Scientist: A glutamate sits on a loop just ahead of a strand in our target, the Cys-tRNA(Pro)/Cys-tRNA(Cys) deacylase from Mycobacteriales. The target reads: MSARTRAIAAAKSVEHAVLEYTASQDHFGEHSVAELGADPRGTLKTLVVSNTAQPREMALCCVPVAGHLSLKAAAKTLGWKKAQLAEPKKAEHATGYIVGGISPLGTLQKLPVLIDASVTPFPTIIVSAGQRGLSLELSPKDLAALAGAKFAEISTD

The starting 66-residue minibinder reads: MSRSLERFLRRLFRFFGFREAIARRFLSFLRSQSEPVSVEVVEEGNSLRVEVSRDGRLLFEIRKRR

Predicted starting complex, target first:
Amino acid sequence: MSARTRAIAAAKSVEHAVLEYTASQDHFGEHSVAELGADPRGTLKTLVVSNTAQPREMALCCVPVAGHLSLKAAAKTLGWKKAQLAEPKKAEHATGYIVGGISPLGTLQKLPVLIDASVTPFPTIIVSAGQRGLSLELSPKDLAALAGAKFAEISTD
Amino acid sequence: MSRSLERFLRRLFRFFGFREAIARRFLSFLRSQSEPVSVEVVEEGNSLRVEVSRDGRLLFEIRKRR
Repeated sequence: MSARTRAIAAAKSVEHAVLEYTASQDHFGEHSVAELGADPRGTLKTLVVSNTAQPREMALCCVPVAGHLSLKAAAKTLGWKKAQLAEPKKAEHATGYIVGGISPLGTLQKLPVLIDASVTPFPTIIVSAGQRGLSLELSPKDLAALAGAKFAEISTD
Repeated sequence: MSRSLERFLRRLFRFFGFREAIARRFLSFLRSQSEPVSVEVVEEGNSLRVEVSRDGRLLFEIRKRR
């Protein structure tokens, strides 16, 4: 009983699947969808944002690979005046993951997590499991509970 | 993938109560494999884990805890 990543270990208490696919340097989200045969509206990318006024204050935003993160909507939900994408090295230090494989589960620092509300009707959704080429599939309710996340309208097409 | 293995897995997933979406993705993955794979079913206490591998490499895994 070994967990390959902290994200997978965090998911042990709920029904989930771990999916491994060949990693690529092209489009992280698009490659994952093609390899897994997954719906891009139910496959999430996890982005780290920081408060522009206090860049050490960070949060995780999970949005469909089919869409784009709205920094304005994320800031509003978080109670920040303005948000920006976090600097990659700071995001990696806070989460303990490498960019391109960041999971909302099992991060080293406890960060607020937002999940785009569009995914709530899906029976299961897909997120990174903490390595490129490694994904978790689980229900949106279970993901939110495990991550301590809120659902919010933070994505645009 | 053999038809008898697929029928066995369908029964197993129903008995353990896996979500239909998880079960369907697992079976679809098995059907999509053009080369042989190994399927291993492991019961660990109150958890069921089903693994698909090829040449020692884990390709797909599902897990449910009771």

Colleague: The structures here are computed, so every effect on binding is a prediction, not a measurement.

Scientist: Does p.Ile22Leu, in the binder's second helix, gain or lose predicted affinity?

Colleague: With Ile22, the binder has no reliable pose to read contacts from. The mutant gains greatly in predicted affinity and becomes the baseline, the best design so far, on which mutants are built. Leu22 nestles against target Glu15, His16, Thr124 and Glu137. Leucine branches farther from the backbone, which may suit both this patch and the helix.

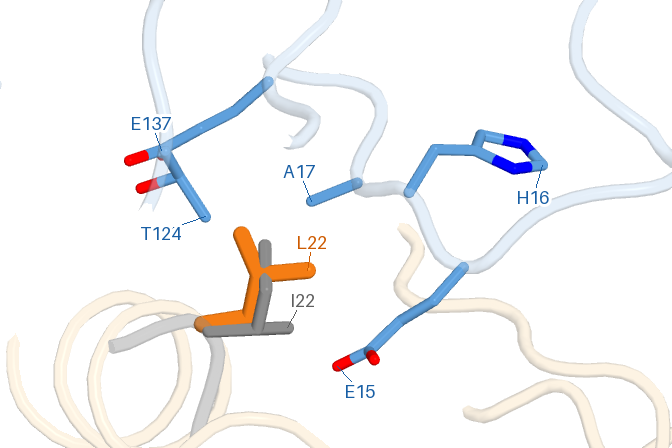
The p.Ile22Leu site, old side chain gray and new orange, with target Glu15, His16, Ala17, Thr124 and Glu137 in blue. Each close-up shows one of several predicted models, with close polar atoms joined by dashes; the text counts only contacts that most of the models share.

Scientist: Should we expect improvement from p.Gln33Arg with p.Lys64Leu?

Colleague: Binder loop residue Gln33 has no lasting contact, while Lys64, on the third strand, rests against target Glu15. No, expect a steep decline. No dependable pose remains, perhaps because a positive charge beside the glutamate is gone, though this pair cannot assign blame.

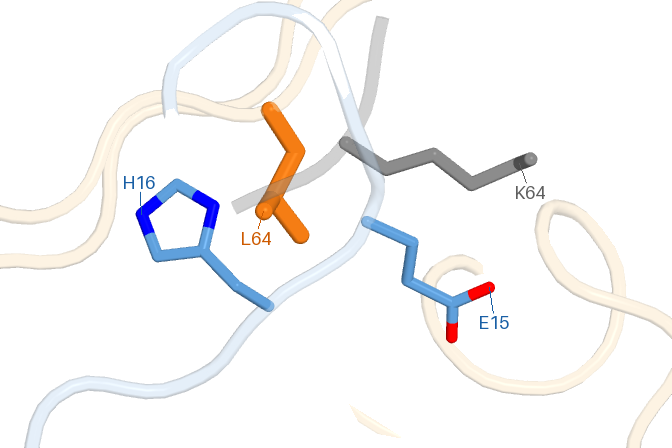
The p.Lys64Leu site, overlaid on the baseline pose, with target Glu15 and His16.

Scientist: Would p.Leu22Lys with p.Arg63Asp make modelled binding worse or better?

Colleague: Binder Leu22 occupies its patch, and third-strand Arg63 lies against target His16, their backbones hydrogen-bonded. Much worse, by prediction. The binder cannot be placed reliably. Lysine may fit the leucine's niche poorly, and aspartate may be repelled by this acidic surface.

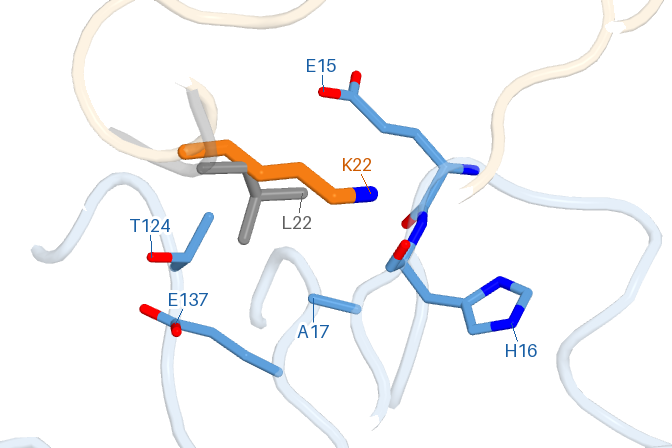
The p.Leu22Lys site, overlaid on the baseline pose, with target Glu15, His16, Thr124 and Glu137.

Scientist: In which direction do p.Glu43Asn and p.Glu44Asn together push binding?

Colleague: On the binder's first strand, Glu43 has no persistent contact and Glu44 grazes target Met1. Downward, in the prediction. Neither asparagine holds a contact. Binder Leu22 picks up target Ala17, and binder Arg25 shifts its packing from target Leu19 to Glu137, but these changes don't explain the decline.

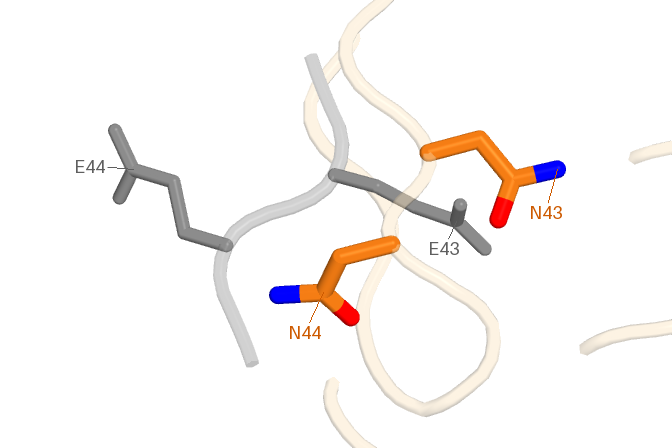
The p.Glu43Asn and p.Glu44Asn sites, with the baseline overlaid on the mutant's pose.

Scientist: True or false: p.Arg19Lys with p.Leu22Ser would outperform the baseline.

Colleague: Binder Arg19, in a loop, meets target Glu15 through packing, a backbone hydrogen bond and a salt bridge; binder Leu22 also touches that glutamate. False, it is predicted to underperform badly. No convincing pose emerges. Lysine offers fewer hydrogen bonds and serine little packing surface, so either could be responsible.

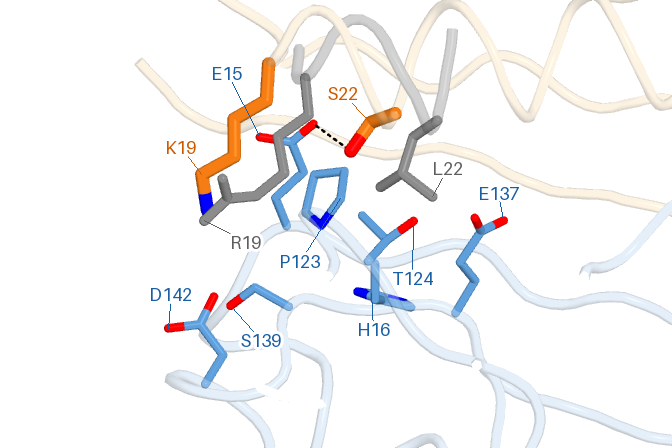
The p.Arg19Lys and p.Leu22Ser sites with target Glu15, His16, Thr124, Glu137, Ser139 and Asp142.

Scientist: Say we engineer in p.Leu58Tyr. Gain, loss, or no real change?

Colleague: Leu58, on the binder's third strand, brushes target Arg4 and Glu20. A predicted loss. Tyrosine touches both just as lightly, while binder Arg25 adds packing against target Glu137. The larger ring seems to buy nothing, though the contacts leave the loss unexplained.

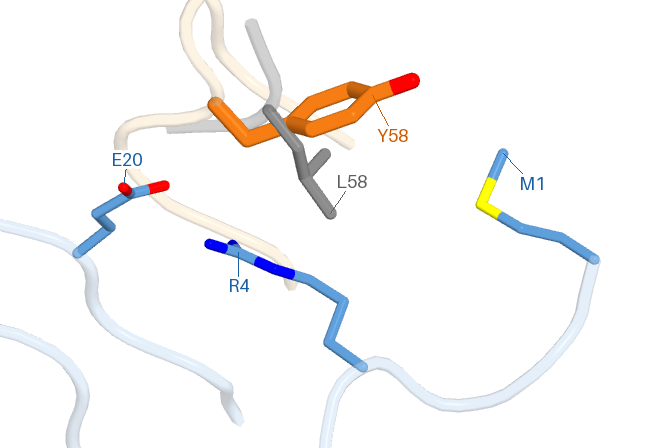
The p.Leu58Tyr site with target Met1, Arg4 and Glu20.

Scientist: Tell me whether p.Lys64Leu alone is expected to gain or lose affinity.

Colleague: Binder Lys64 leans on target Glu15. Predicted affinity falls sharply. The pose becomes uncertain, so this mutation does the damage even without p.Gln33Arg. A greasy side chain is probably a poor neighbour for that carboxylate.

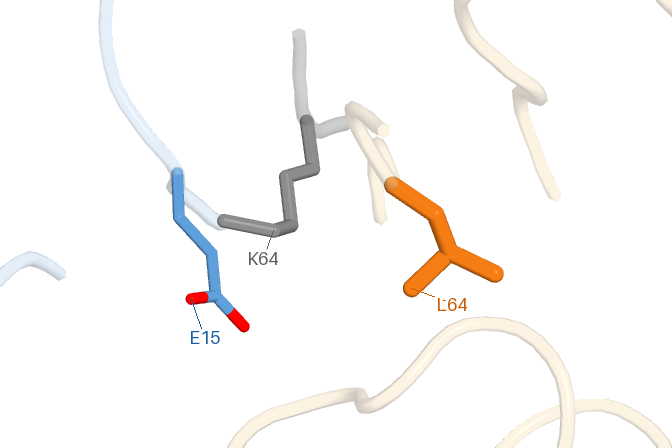
The p.Lys64Leu site with target Glu15.

Scientist: If we introduce p.Arg57Met, should the binder improve?

Colleague: Arg57, on its third strand, forms a salt bridge with target Glu20. No, expect a decline. Methionine only skims Glu20, suggesting that a long side chain needs the charge to be useful here.

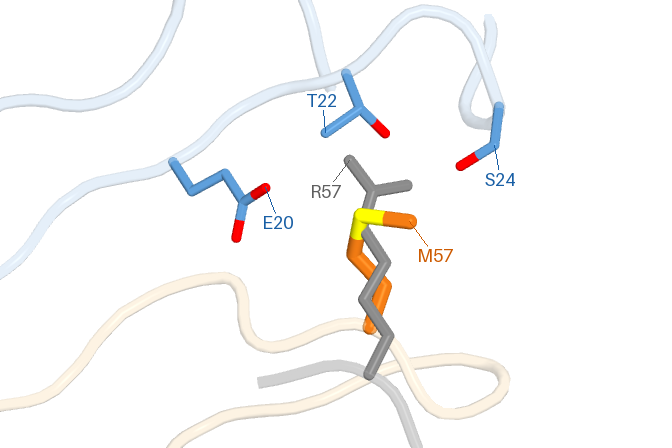
The p.Arg57Met site with target Glu20, Thr22 and Ser24.

Scientist: Hypothetically, is p.Arg24Glu with p.Phe60Lys worse or better?

Colleague: Binder Arg24, in the second helix, has no stable contact; third-strand Phe60 covers target Ala17 and Leu19. Far worse, as modelled. The binder finds no clear placement. Putting a charge on that hydrophobic patch is the likelier cause, but the charge reversal at 24 may contribute.

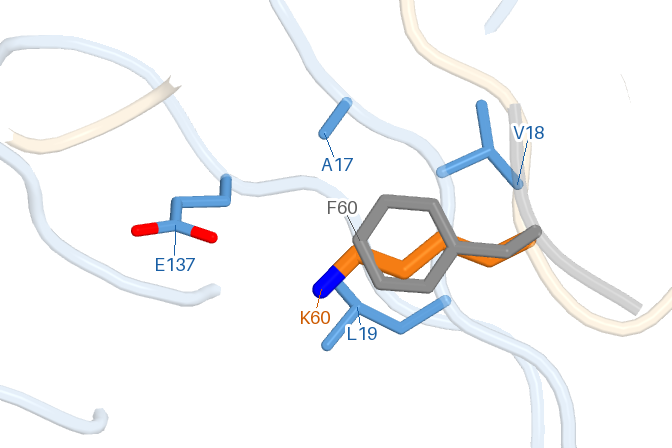
The p.Phe60Lys site with target Ala17, Val18, Leu19 and Glu137.

Scientist: Which way does p.Phe60Asp push binding?

Colleague: This replaces only the ring over target Ala17 and Leu19. Steeply downward, by prediction. The binder adopts a different pose, in which Asp60 keeps no regular contact. Those nonpolar target residues apparently want a hydrophobic partner.

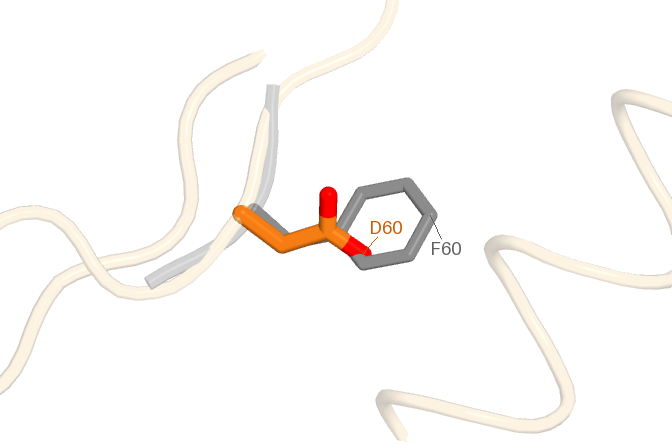
The p.Phe60Asp site, with the baseline overlaid on the mutant's pose.

Scientist: True or false: p.Arg25Met with p.Arg49His would beat the baseline.

Colleague: Binder Arg25, in the second helix, lies against target Leu19 and Ala38, hydrogen-bonds to the Leu36 backbone and forms a salt bridge with Glu137. Binder Arg49, on the second strand, contacts target Met1. False, it is expected to fall far short. No trustworthy pose survives. Methionine cannot reproduce those polar bonds, a plausible cause, although neither mutation is isolated.

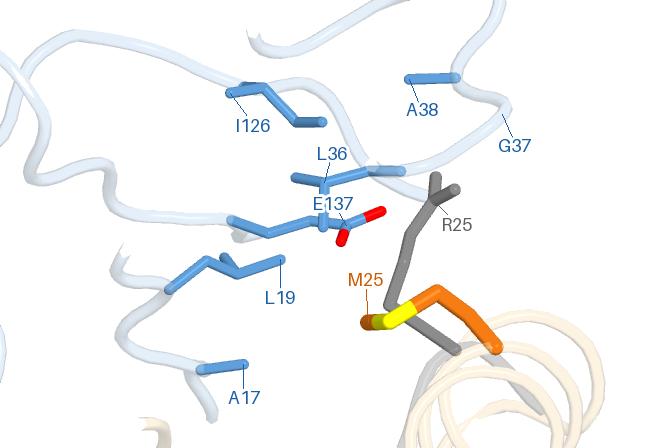
The p.Arg25Met site, overlaid on the baseline pose, with target Leu19, Leu36, Gly37, Ala38 and Glu137.

Scientist: Suppose we make p.Lys64Asn. Gain, loss, or no real change?

Colleague: Again, the binder's lysine sits against target Glu15. A predicted loss. Asparagine keeps a faint touch there, and binder Arg25 gains packing on target Glu137. Staying polar may make it less harmful than leucine, but it lacks lysine's reach and charge.

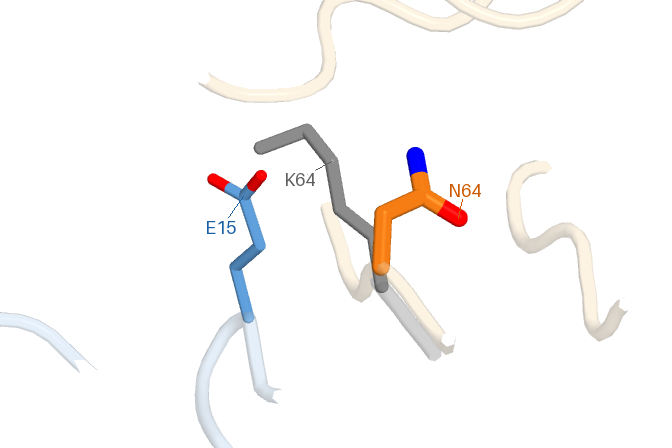
The p.Lys64Asn site with target Glu15.

Scientist: Does the p.Gly17Ala mutant gain or lose modelled affinity?

Colleague: Gly17, in a binder loop, just reaches target Glu15. It loses predicted affinity. Alanine makes the same glancing contact, so the interface offers no explanation; perhaps the loop needs a backbone shape that favors glycine.

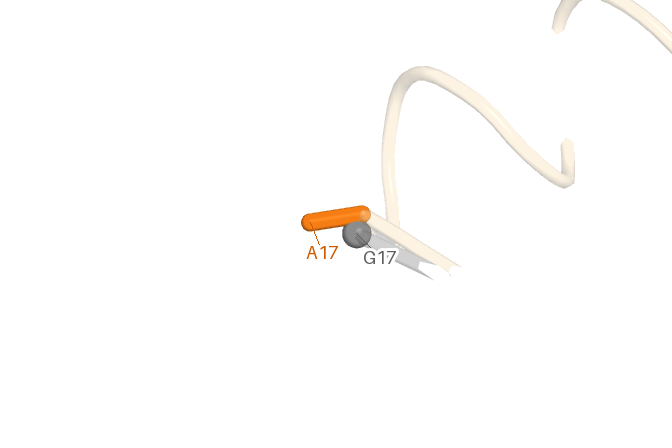
The binder's p.Gly17Ala site.

Scientist: Should we expect p.Arg63Ser to improve the binder?

Colleague: Binder Arg63 both packs against target His16 and pairs with its backbone. Yes, improvement is expected, and this becomes the baseline. Serine keeps the backbone bond without the packing. Binder Leu22 gains target Ala17, binder Ile62 loosens from it, and binder Arg25 moves its packing from target Leu19 to Glu137. The backbone bond seems to matter more than a long side chain, though the gain itself has no obvious cause.

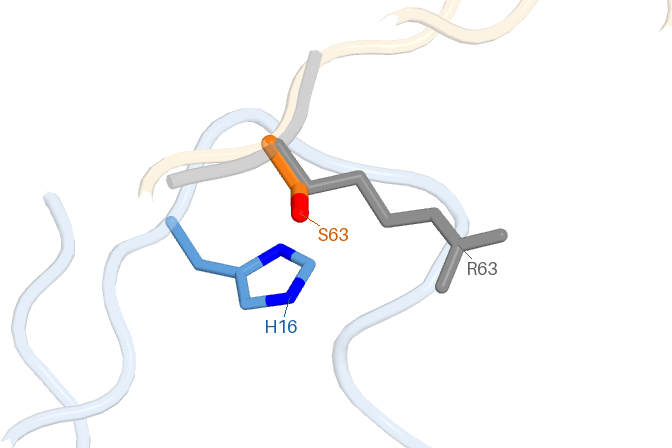
The p.Arg63Ser site with target His16.

Scientist: Is the mutant with p.Arg19Glu and p.Phe60Ile predicted to bind worse or better?

Colleague: Binder Arg19 now forms salt bridges with target Glu15 and Asp142 and a hydrogen bond with Ser139. Binder Phe60 still covers target Ala17 and Leu19. Much worse, the prediction says. The pose is no longer credible. Glutamate probably repels those acids, and isoleucine may cover less than the ring; their shares are unknown.

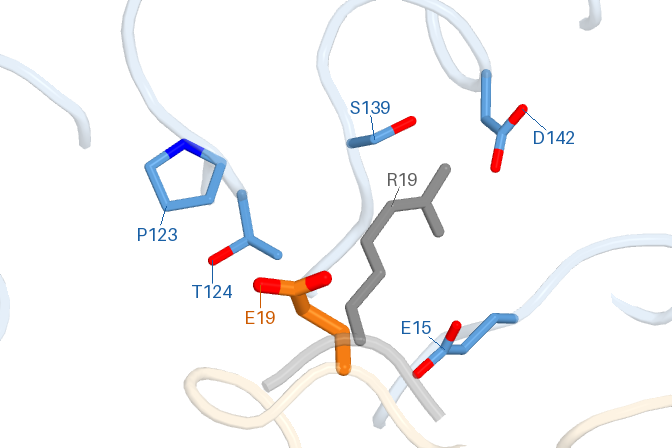
The p.Arg19Glu site with target Glu15, Pro123, Thr124, Ser139 and Asp142.

Scientist: In which direction does p.Asp55Pro with p.Ile62Val move binding?

Colleague: Binder loop residue Asp55 has no consistent contact, and third-strand Ile62 lightly touches target His16 and Ala17. Upward, as computed, giving a new baseline. Pro55 holds no contact either, but Val62 settles onto target Ala17. Binder Arg57 gains a salt bridge with target Glu35, while binder Leu58 gains packing on target Val18 and a backbone hydrogen bond to Glu20. Valine may let the strands sit closer, or proline may steady the loop; neither earns sole credit.

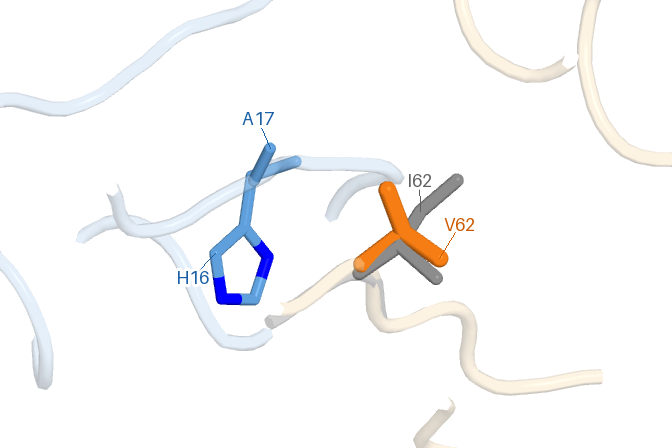
The p.Ile62Val site with target His16 and Ala17.

Scientist: Which design comes out best overall?

Colleague: The one carrying p.Ile22Leu, p.Asp55Pro, p.Ile62Val and p.Arg63Ser. It has a confidently modelled interface and is predicted to bind far better than the start: MSRSLERFLRRLFRFFGFREALARRFLSFLRSQSEPVSVEVVEEGNSLRVEVSRPGRLLFEVSKRR

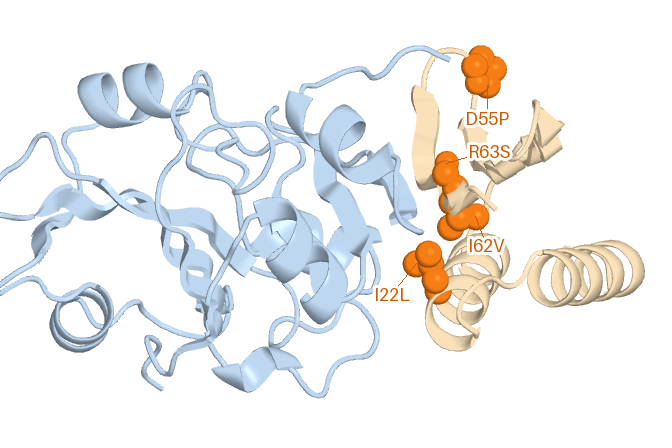
The final complex, target pale blue and binder pale orange, with side chains that differ from the start as orange spheres.

Scientist: So what does this target want from a binder?

Colleague: The predictions favor strand pairing, with binder Leu59, Glu61 and Ser63 bonded backbone to backbone with target Glu20, Val18 and His16. Along that binder strand, they favor Phe60 over target Ala17 and Leu19, a small serine at 63 and, at least alongside Pro55, a compact valine at 62. The binder's second helix does best with leucine at 22, where even isoleucine falls far short.

Around that core, they favor positive binder side chains facing target acids: Arg19 by Glu15 and Asp142, Arg25 by Glu137, Arg57 by Glu35, and Lys64 by Glu15. They argue against removing those charges, putting a charge at binder position 22 or 60, or adding bulk at binder Gly17 or Leu58.